# Fitting a minibinder to a DUF1722 domain-containing protein

A surface that mixes oily and charged side chains poses a chemical problem: a binder has to cover the hydrophobic groups while leaving each nearby charge with water or a partner. The helical site considered here, on a DUF1722 domain-containing protein from Nitrosopumilaceae, is such a surface.

Target sequence: MPNTKSFFHTEKHKISEKEIIEFVFQRFHEVKRINKIKNLISFHTANKYMLMAHDQNELKILGDIIASNKKIPFSEIIDEYENHLKLAMSKSPTTKTHTNVIMHIFGYFLKHLNRNEKQIFFDRLEQYRVGKTTLGKILFEINDVSYRFDNTYLASQTYFLLYSDIDSKPLFQPNNQRKYE

The starting design, a helical minibinder of 64 residues: SLTPEERSHLELMIKIFKEDEINLPPEQVVQYMSDFVEKYGLGDKAEQLIRGEITTDEFLDAFE

Structure prediction before any mutation:
Amino acid sequence: MPNTKSFFHTEKHKISEKEIIEFVFQRFHEVKRINKIKNLISFHTANKYMLMAHDQNELKILGDIIASNKKIPFSEIIDEYENHLKLAMSKSPTTKTHTNVIMHIFGYFLKHLNRNEKQIFFDRLEQYRVGKTTLGKILFEINDVSYRFDNTYLASQTYFLLYSDIDSKPLFQPNNQRKYE
Amino acid sequence: SLTPEERSHLELMIKIFKEDEINLPPEQVVQYMSDFVEKYGLGDKAEQLIRGEITTDEFLDAFE
Repeated sequence: MPNTKSFFHTEKHKISEKEIIEFVFQRFHEVKRINKIKNLISFHTANKYMLMAHDQNELKILGDIIASNKKIPFSEIIDEYENHLKLAMSKSPTTKTHTNVIMHIFGYFLKHLNRNEKQIFFDRLEQYRVGKTTLGKILFEINDVSYRFDNTYLASQTYFLLYSDIDSKPLFQPNNQRKYE
Repeated sequence: SLTPEERSHLELMIKIFKEDEINLPPEQVVQYMSDFVEKYGLGDKAEQLIRGEITTDEFLDAFE
């Protein structure tokens, strides 16, 4: 959170598509500089849902490139990864691709949700799909849920940092009957 | 049979899965409907629906 906000230097918490692309490639160039497979895997893992929103087919290719690391020199792995990262980032996300990402993310929570909570999720998702709420608001709400279930993988996804609106309210209210003092 | 509220909720889920071409394995999509399909034993029908092997109407008729 602090590093992302510091990088973009914005008080509005809206990040342009150009700024997203610049952020992603700035982080990737650091991976190239370090020149270790561990750092590329960490980069790939942290950006899985961001990449899925941009181009799910290229996400699969990028994963396959990493999986071939034992058979190909790392310099070729990093070059091929960069080429496909450029292809993925050349596509802009759509309402449909973001909806697909959100469905993938919420799959981690399903077993922890009752019927009413699932209904709230789908009602909220429909509001996004028809333009009654914003992507940033629904993503902030979903990210709040991910912290409640201590899902480290989801909490580390740059997707939330890049697209979420930090002024949104939680999707499910915590114990709001708790009184101070 | 489904209550009107249950039917509306199930129809919304199906609408989202089909209209936005959600790219998840059918068995994972069915988990979103588990509250309904487990009660009626319709897991196989739900997978058929997601694969496009039956229509939404054919699936909803199975709840009668």

Every verdict on binding comes from a prediction, and the structures too are computed rather than measured. Each round changes the current lead, the best design so far, and is judged against it. All changes are in the binder.

## Round 1: Tyr40Lys

Tyr40, in the binder's second helix, has no lasting contact with the target. Changing it to lysine is predicted to favor binding, and the variant becomes the current lead.

Lys40 does not engage the target either. Elsewhere, binder Tyr32 gains contact with target Gly107, while binder Ile16 and Leu24 lose touch with target Phe122 and Met103, respectively. These shifts do not readily explain the gain.

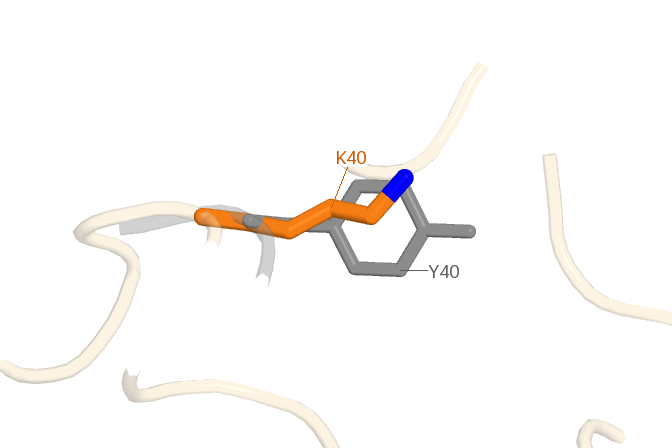
Tyr40Lys, with the old side chain gray and the new one orange; target residues, blue in close-ups, are too distant to appear here. Only one of the repeated predictions is pictured each time, with dashes for its possible hydrogen bonds; a bond that most other predictions lack is treated as absent in the text.

## Round 2: Ile22Leu

Ile22, in the loop after the binder's first helix, rests against target Thr99, Asn100 and Met103. Leucine here makes for a worse predicted binder, so isoleucine stays.

Leu22 keeps Asn100 and Met103 but misses Thr99, and binder Asp20 loses its hydrogen bond to that threonine. Since the two side chains are isomers, shape probably makes the difference.

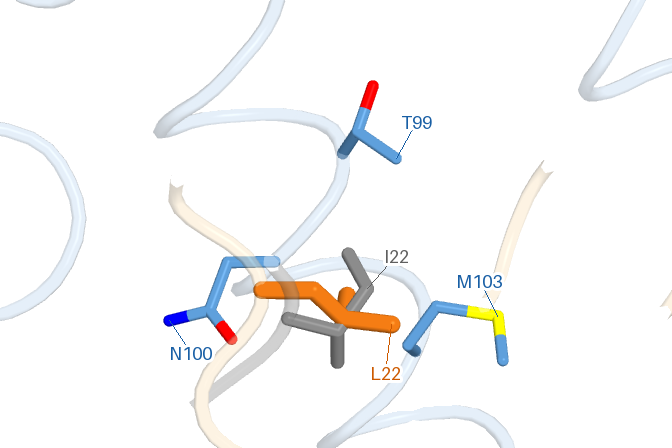
Ile22Leu beside target Thr99, Asn100 and Met103.

## Round 3: Glu6Asp and His9Phe

In the binder's first helix, Glu6 forms a salt bridge with target Arg115, and His9 touches and hydrogen-bonds to target Gln119. With Glu6Asp and His9Phe, we'd expect stronger binding than the current lead's. Both changes are carried forward.

Asp6 preserves the salt bridge, while Phe9 lies against target Arg115, Lys118, Gln119 and Phe122. Arginine and lysine have hydrocarbon stems that can cradle a nonpolar ring, which may outweigh the lost hydrogen bond. Neither change is tested alone, however, so the credit belongs to the pair.

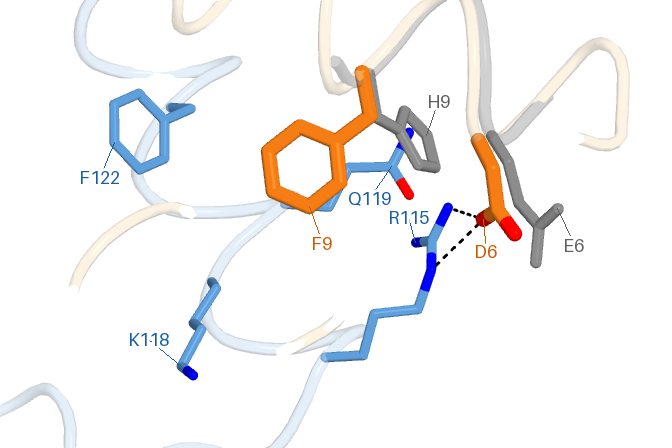
Glu6Asp and His9Phe with target Arg115, Lys118, Gln119 and Phe122.

## Round 4: Leu12Lys and Leu24Gln

Leu12, in the first helix, contacts target Phe122 and Glu126, and the loop's Leu24 contacts target His104. Together, Leu12Lys and Leu24Gln are predicted to strongly disfavor binding, and both are discarded.

The variant cannot be placed reliably on the target, so there are no new contacts to inspect. Putting polar groups where leucines covered the target is a plausible cause, though either change could be responsible.

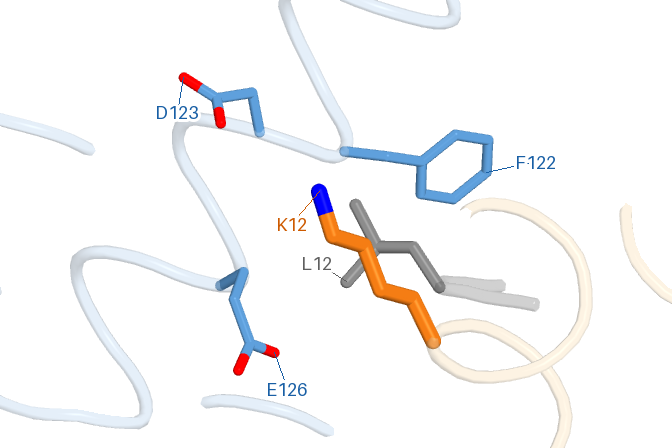
Leu12Lys with target Phe122, Asp123 and Glu126.

## Round 5: Met33Phe

Met33, in the second helix, makes no consistent contact with the target. Phenylalanine here makes for a much worse binder in the prediction, and methionine stays.

No dependable bound arrangement emerges, and interface contacts cannot say why. Perhaps a rigid ring in place of a flexible chain disturbs the binder's own packing.

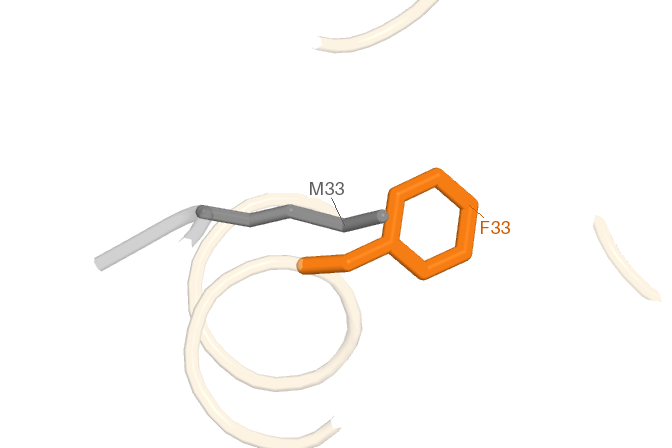
Met33Phe, with no target residue near enough to draw.

## Round 6: Glu5Asp

Glu5, early in the first helix, only grazes target Arg115. For Glu5Asp, we'd expect binding on par with the current lead's, and the change is not kept.

Asp5 brushes the same arginine. The charge is conserved and the contact marginal, so chain length seems to matter little.

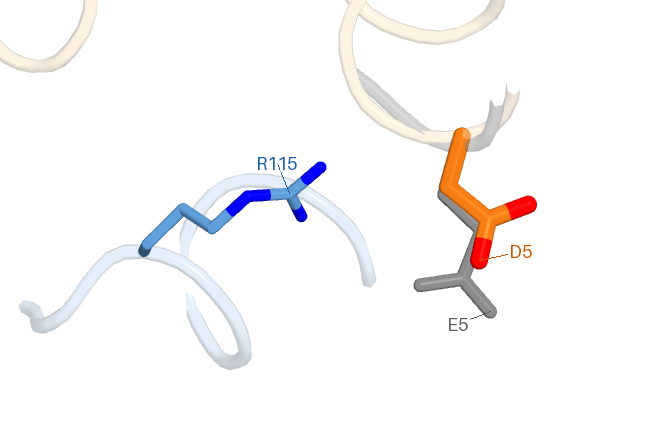
Glu5Asp near target Arg115.

## Round 7: Glu11Arg

Glu11 lies in the first helix, with no regular partner on the target. Changing it to arginine has a neutral influence on predicted binding, leaving the current lead in place.

Arg11 finds no partner either, which probably explains why even a charge reversal is tolerated.

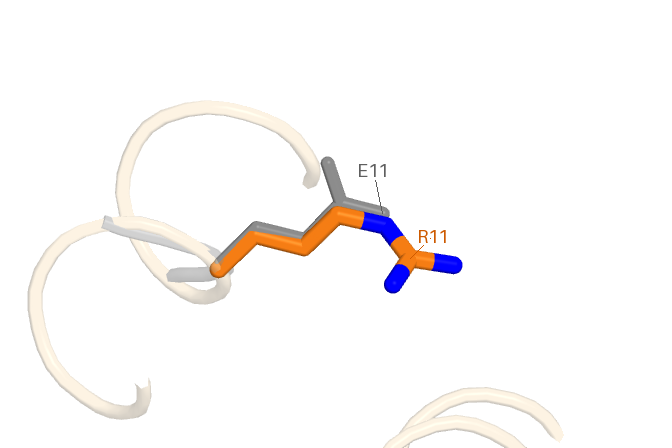
Glu11Arg, with no target residue within drawing range.

## Round 8: Ile22Val and Asn23Met

In the binder's loop, Ile22 meets target Thr99, Asn100 and Met103. Its neighbor Asn23 touches and hydrogen-bonds to target Gln56, while its backbone bonds to target Asn100 and His104. Ile22Val with Asn23Met makes for a worse modelled binder, and neither is kept.

The smaller Val22 reaches only Met103. Met23 retains the backbone bonds and still touches Gln56, but no longer hydrogen-bonds to it. Thinner packing, the missing bond or both could account for the decline.

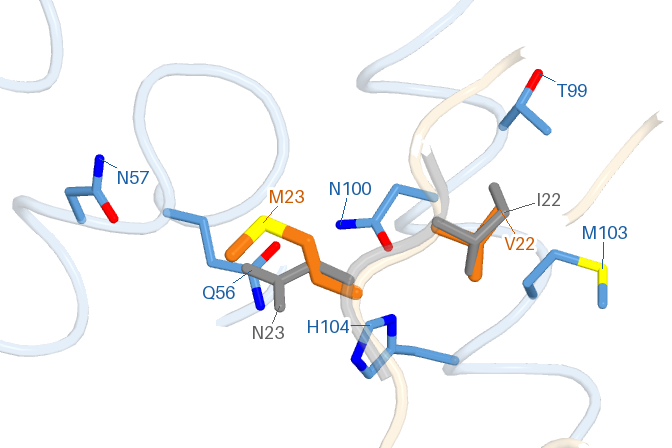
Ile22Val and Asn23Met with target Gln56, Thr99, Asn100, Met103 and His104.

## Round 9: Ile16Trp

Ile16, in the first helix, nestles against target Phe122, Leu125 and Arg129. For the tryptophan variant, we'd expect weaker binding than the current lead's, so isoleucine remains.

Trp16 keeps those partners and adds target Thr99 and Met103. However, binder Glu19 loses its salt bridge to target Arg129 and its backbone hydrogen bond to target Lys96. The bulky ring may unsettle its neighbors, a reminder that touching more of the target need not mean fitting better.

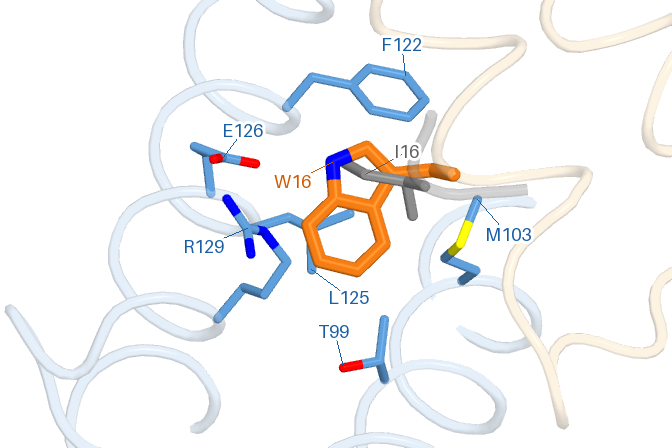
Ile16Trp among target Thr99, Met103, Phe122, Leu125, Glu126 and Arg129.

## Round 10: Asp20Ser

Asp20, late in the first helix, contacts target Lys96, hydrogen-bonds to target Thr99 and forms a salt bridge with target Arg129. Serine here has a neutral influence on computed binding and is not adopted.

Ser20 still touches Thr99 and hydrogen-bonds to Arg129, while binder Glu21 gains a salt bridge with Lys96. These replacements may offset what is lost with the aspartate.

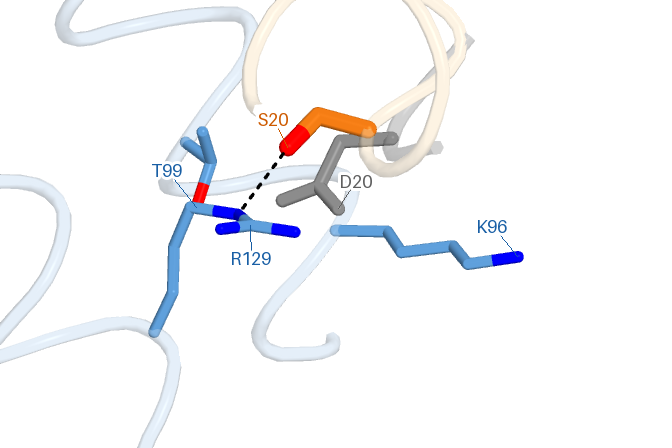
Asp20Ser with target Lys96, Thr99 and Arg129.

## Round 11: Gln48Glu

Gln48, in the third helix, has no persistent contact with the target. Glutamate makes for an essentially unchanged binder in the prediction, so the current lead stands.

Glu48 also stays out of the interface, where its added charge presumably has little to act on.

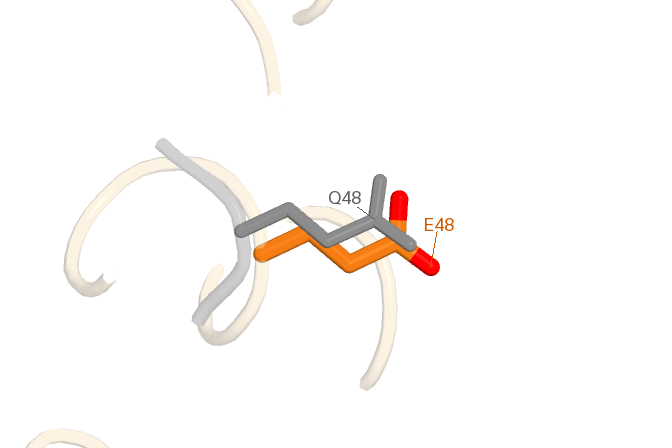
Gln48Glu, with no target residue close enough to show.

## Round 12: Gln31Leu

Gln31, in the second helix, makes only glancing contact with target Leu110. For Gln31Leu, we'd expect stronger binding than the current lead's, and this variant takes over.

Leu31 now sits against Leu110. Binder Leu24 regains target Met103, and binder Tyr32 reaches target Phe121 while giving up a hydrogen bond to the backbone of target Gly107. Pairing leucine with leucine likely extends the hydrophobic surface shielded from water.

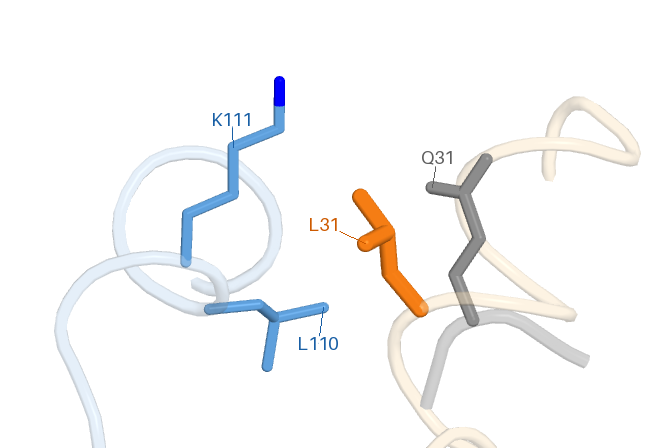
Gln31Leu beside target Leu110 and Lys111.

## Round 13: Asp35Glu

Asp35, in the second helix, leans on target Arg115 and forms a salt bridge with target Lys118. Lengthening it to glutamate is predicted to strongly disfavor binding, so aspartate stays.

Glu35 keeps the salt bridge but loses Arg115. Binder Leu31 also parts from target Leu110, and binder Leu24 from target Met103. Accommodating the extra methylene may shift the binder enough to loosen its packing elsewhere.

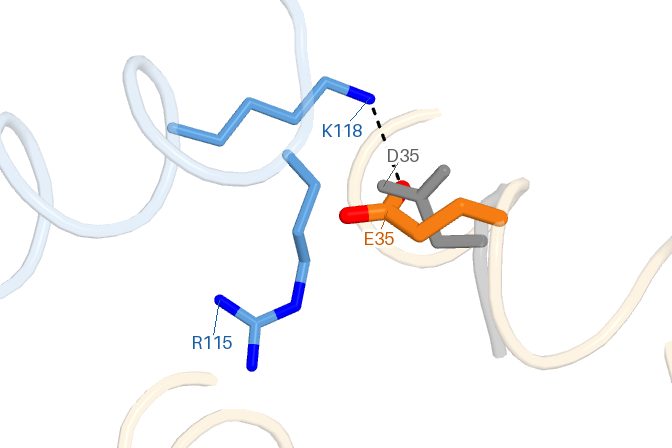
Asp35Glu with target Arg115 and Lys118.

## Round 14: Phe9Leu and Tyr32Phe

Binder Phe9 contacts target Arg115, Lys118, Gln119 and Phe122. In the second helix, Tyr32 covers target Met103, Gly107, Leu110, Phe121 and Phe122, and hydrogen-bonds to the Met103 backbone. Phe9Leu with Tyr32Phe makes for a worse predicted binder, and the pair is dropped.

Leu9 no longer reaches Lys118. Phe32, lacking the hydroxyl, loses the hydrogen bond and trades Phe121 for target Phe106. Binder Leu31 also slips off Leu110. Either change could plausibly loosen the fit, and their effects cannot be separated.

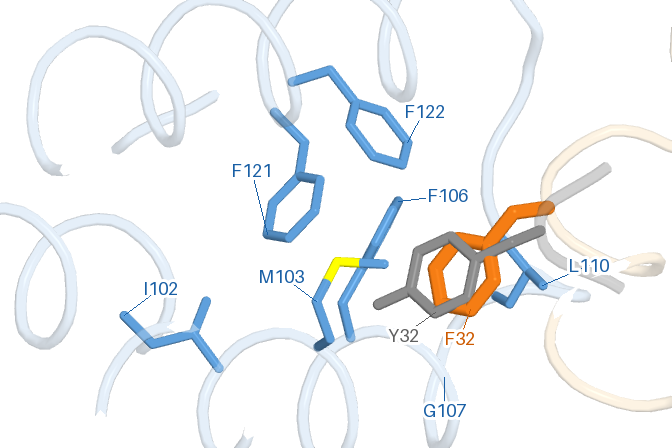
Tyr32Phe among target Met103, Phe106, Gly107, Leu110, Phe121 and Phe122.

## Round 15: Phe9Trp and Asp20Thr

Binder Phe9 again starts against target Arg115, Lys118, Gln119 and Phe122, while binder Asp20 engages target Lys96, Thr99 and Arg129. With Phe9Trp and Asp20Thr, we'd expect far weaker binding than the current lead's. Neither is retained.

Trp9 touches only target Gln119 and Asp123, suggesting that the larger ring does not fit where phenylalanine sat. Thr20 contacts target Thr99 and Asn100 without aspartate's hydrogen bond or salt bridge. Serine was tolerated without that bridge, so its loss alone is an unlikely explanation, but either change may contribute.

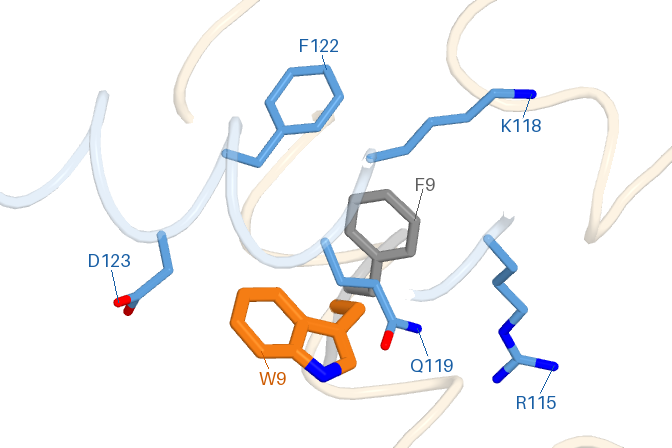
Phe9Trp with target Arg115, Lys118, Gln119, Phe122 and Asp123.

## Round 16: Ile16Leu and Ile22Ser

Binder Ile16 touches target Phe122, Leu125 and Arg129, and binder Ile22 touches target Thr99, Asn100 and Met103. Combining Ile16Leu and Ile22Ser heavily disfavors modelled binding, and both isoleucines stay.

The prediction settles on no trustworthy complex. Serine removes most of the nonpolar surface at position 22, a possible cause, although the altered branching at position 16 may also matter.

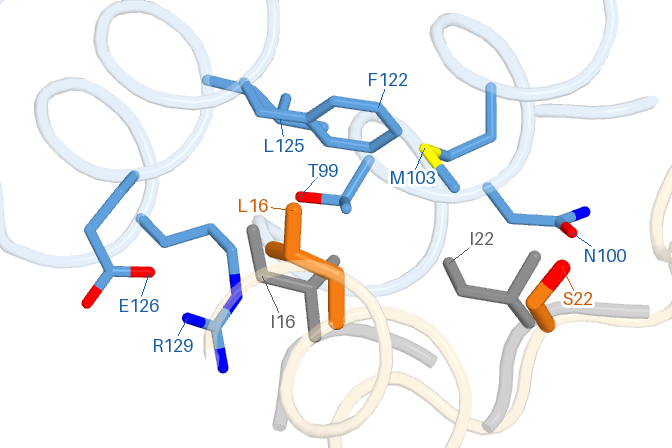
Ile16Leu and Ile22Ser with target Thr99, Asn100, Met103, Phe122, Leu125 and Arg129.

## Round 17: Ile22Tyr

The loop's Ile22 still lies against target Thr99, Asn100 and Met103. Tyrosine here makes for a far worse predicted binder and is rejected.

How this variant would sit on the target is uncertain. The ring may be too large for a spot where even leucine appears to fit less well.

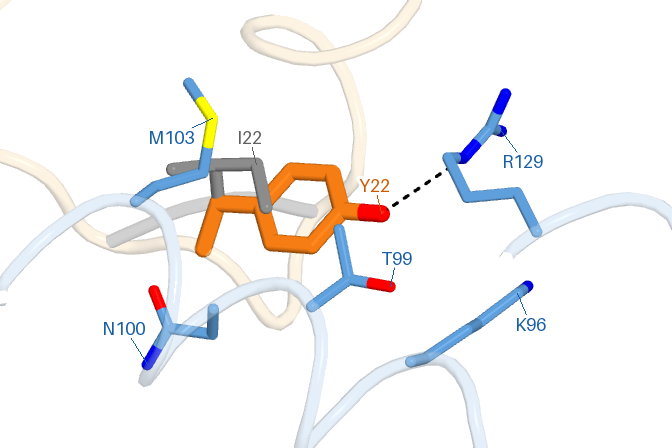
Ile22Tyr with target Lys96, Thr99, Asn100, Met103 and Arg129.

## The design carrying Glu6Asp, His9Phe, Gln31Leu and Tyr40Lys

The best design overall is the lead from round 12. It is predicted to bind far better than the starting design, and its interface is modelled with confidence.

Final sequence: SLTPEDRSFLELMIKIFKEDEINLPPEQVVLYMSDFVEKKGLGDKAEQLIRGEITTDEFLDAFE

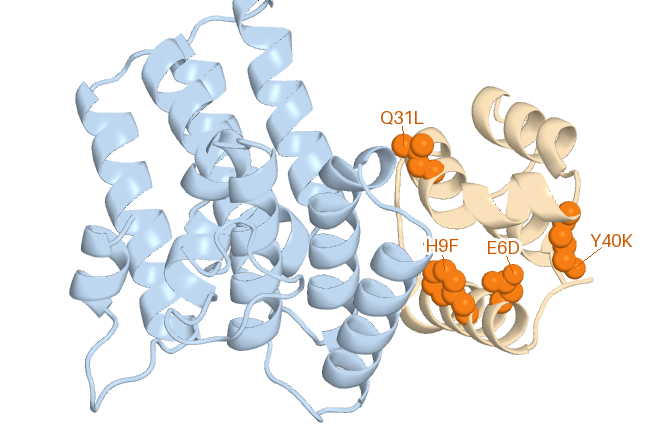
The whole final complex, with the target pale blue, the binder pale orange and the side chains that differ from the start as orange spheres.

## What this target wants from a binder

The predictions favor closely fitted hydrophobic side chains around target Met103, Leu110 and Phe122. In the binder, Phe9, Leu12, Met13 and Ile16 gather around the target's phenylalanine, while Phe17, Ile22 and Leu24 cover its methionine. Binder Leu31 meets the target's leucine, and binder Tyr32 spans the patch while hydrogen-bonding to its backbone. Single changes support isoleucine at 16 and 22 and leucine at 31. The evidence for Phe9, Leu12, Leu24 and Tyr32 comes from paired changes, and Met13 and Phe17 are untested.

Around that patch, the favored design matches charge to charge: binder Asp6 with target Arg115, binder Asp35 with target Lys118, binder Lys15 with target Glu126, and binder Glu19 and Asp20 with target Arg129. The backbone of binder Asn23 hydrogen-bonds to target Gln56, Asn100 and His104. Position 35 prefers the shorter acid, whereas position 20 accepts serine. Outside the main interface, the changes tried at 5, 11 and 48 are neutral, and lysine is favored over tyrosine at 40 for reasons that remain unclear.

The predictions argue against tryptophan at 16, leucine or tyrosine at 22, phenylalanine at 33, glutamate at 35, and polar residues at 12 and 24 together. They favor side chains that match the site in length and shape as well as in polarity.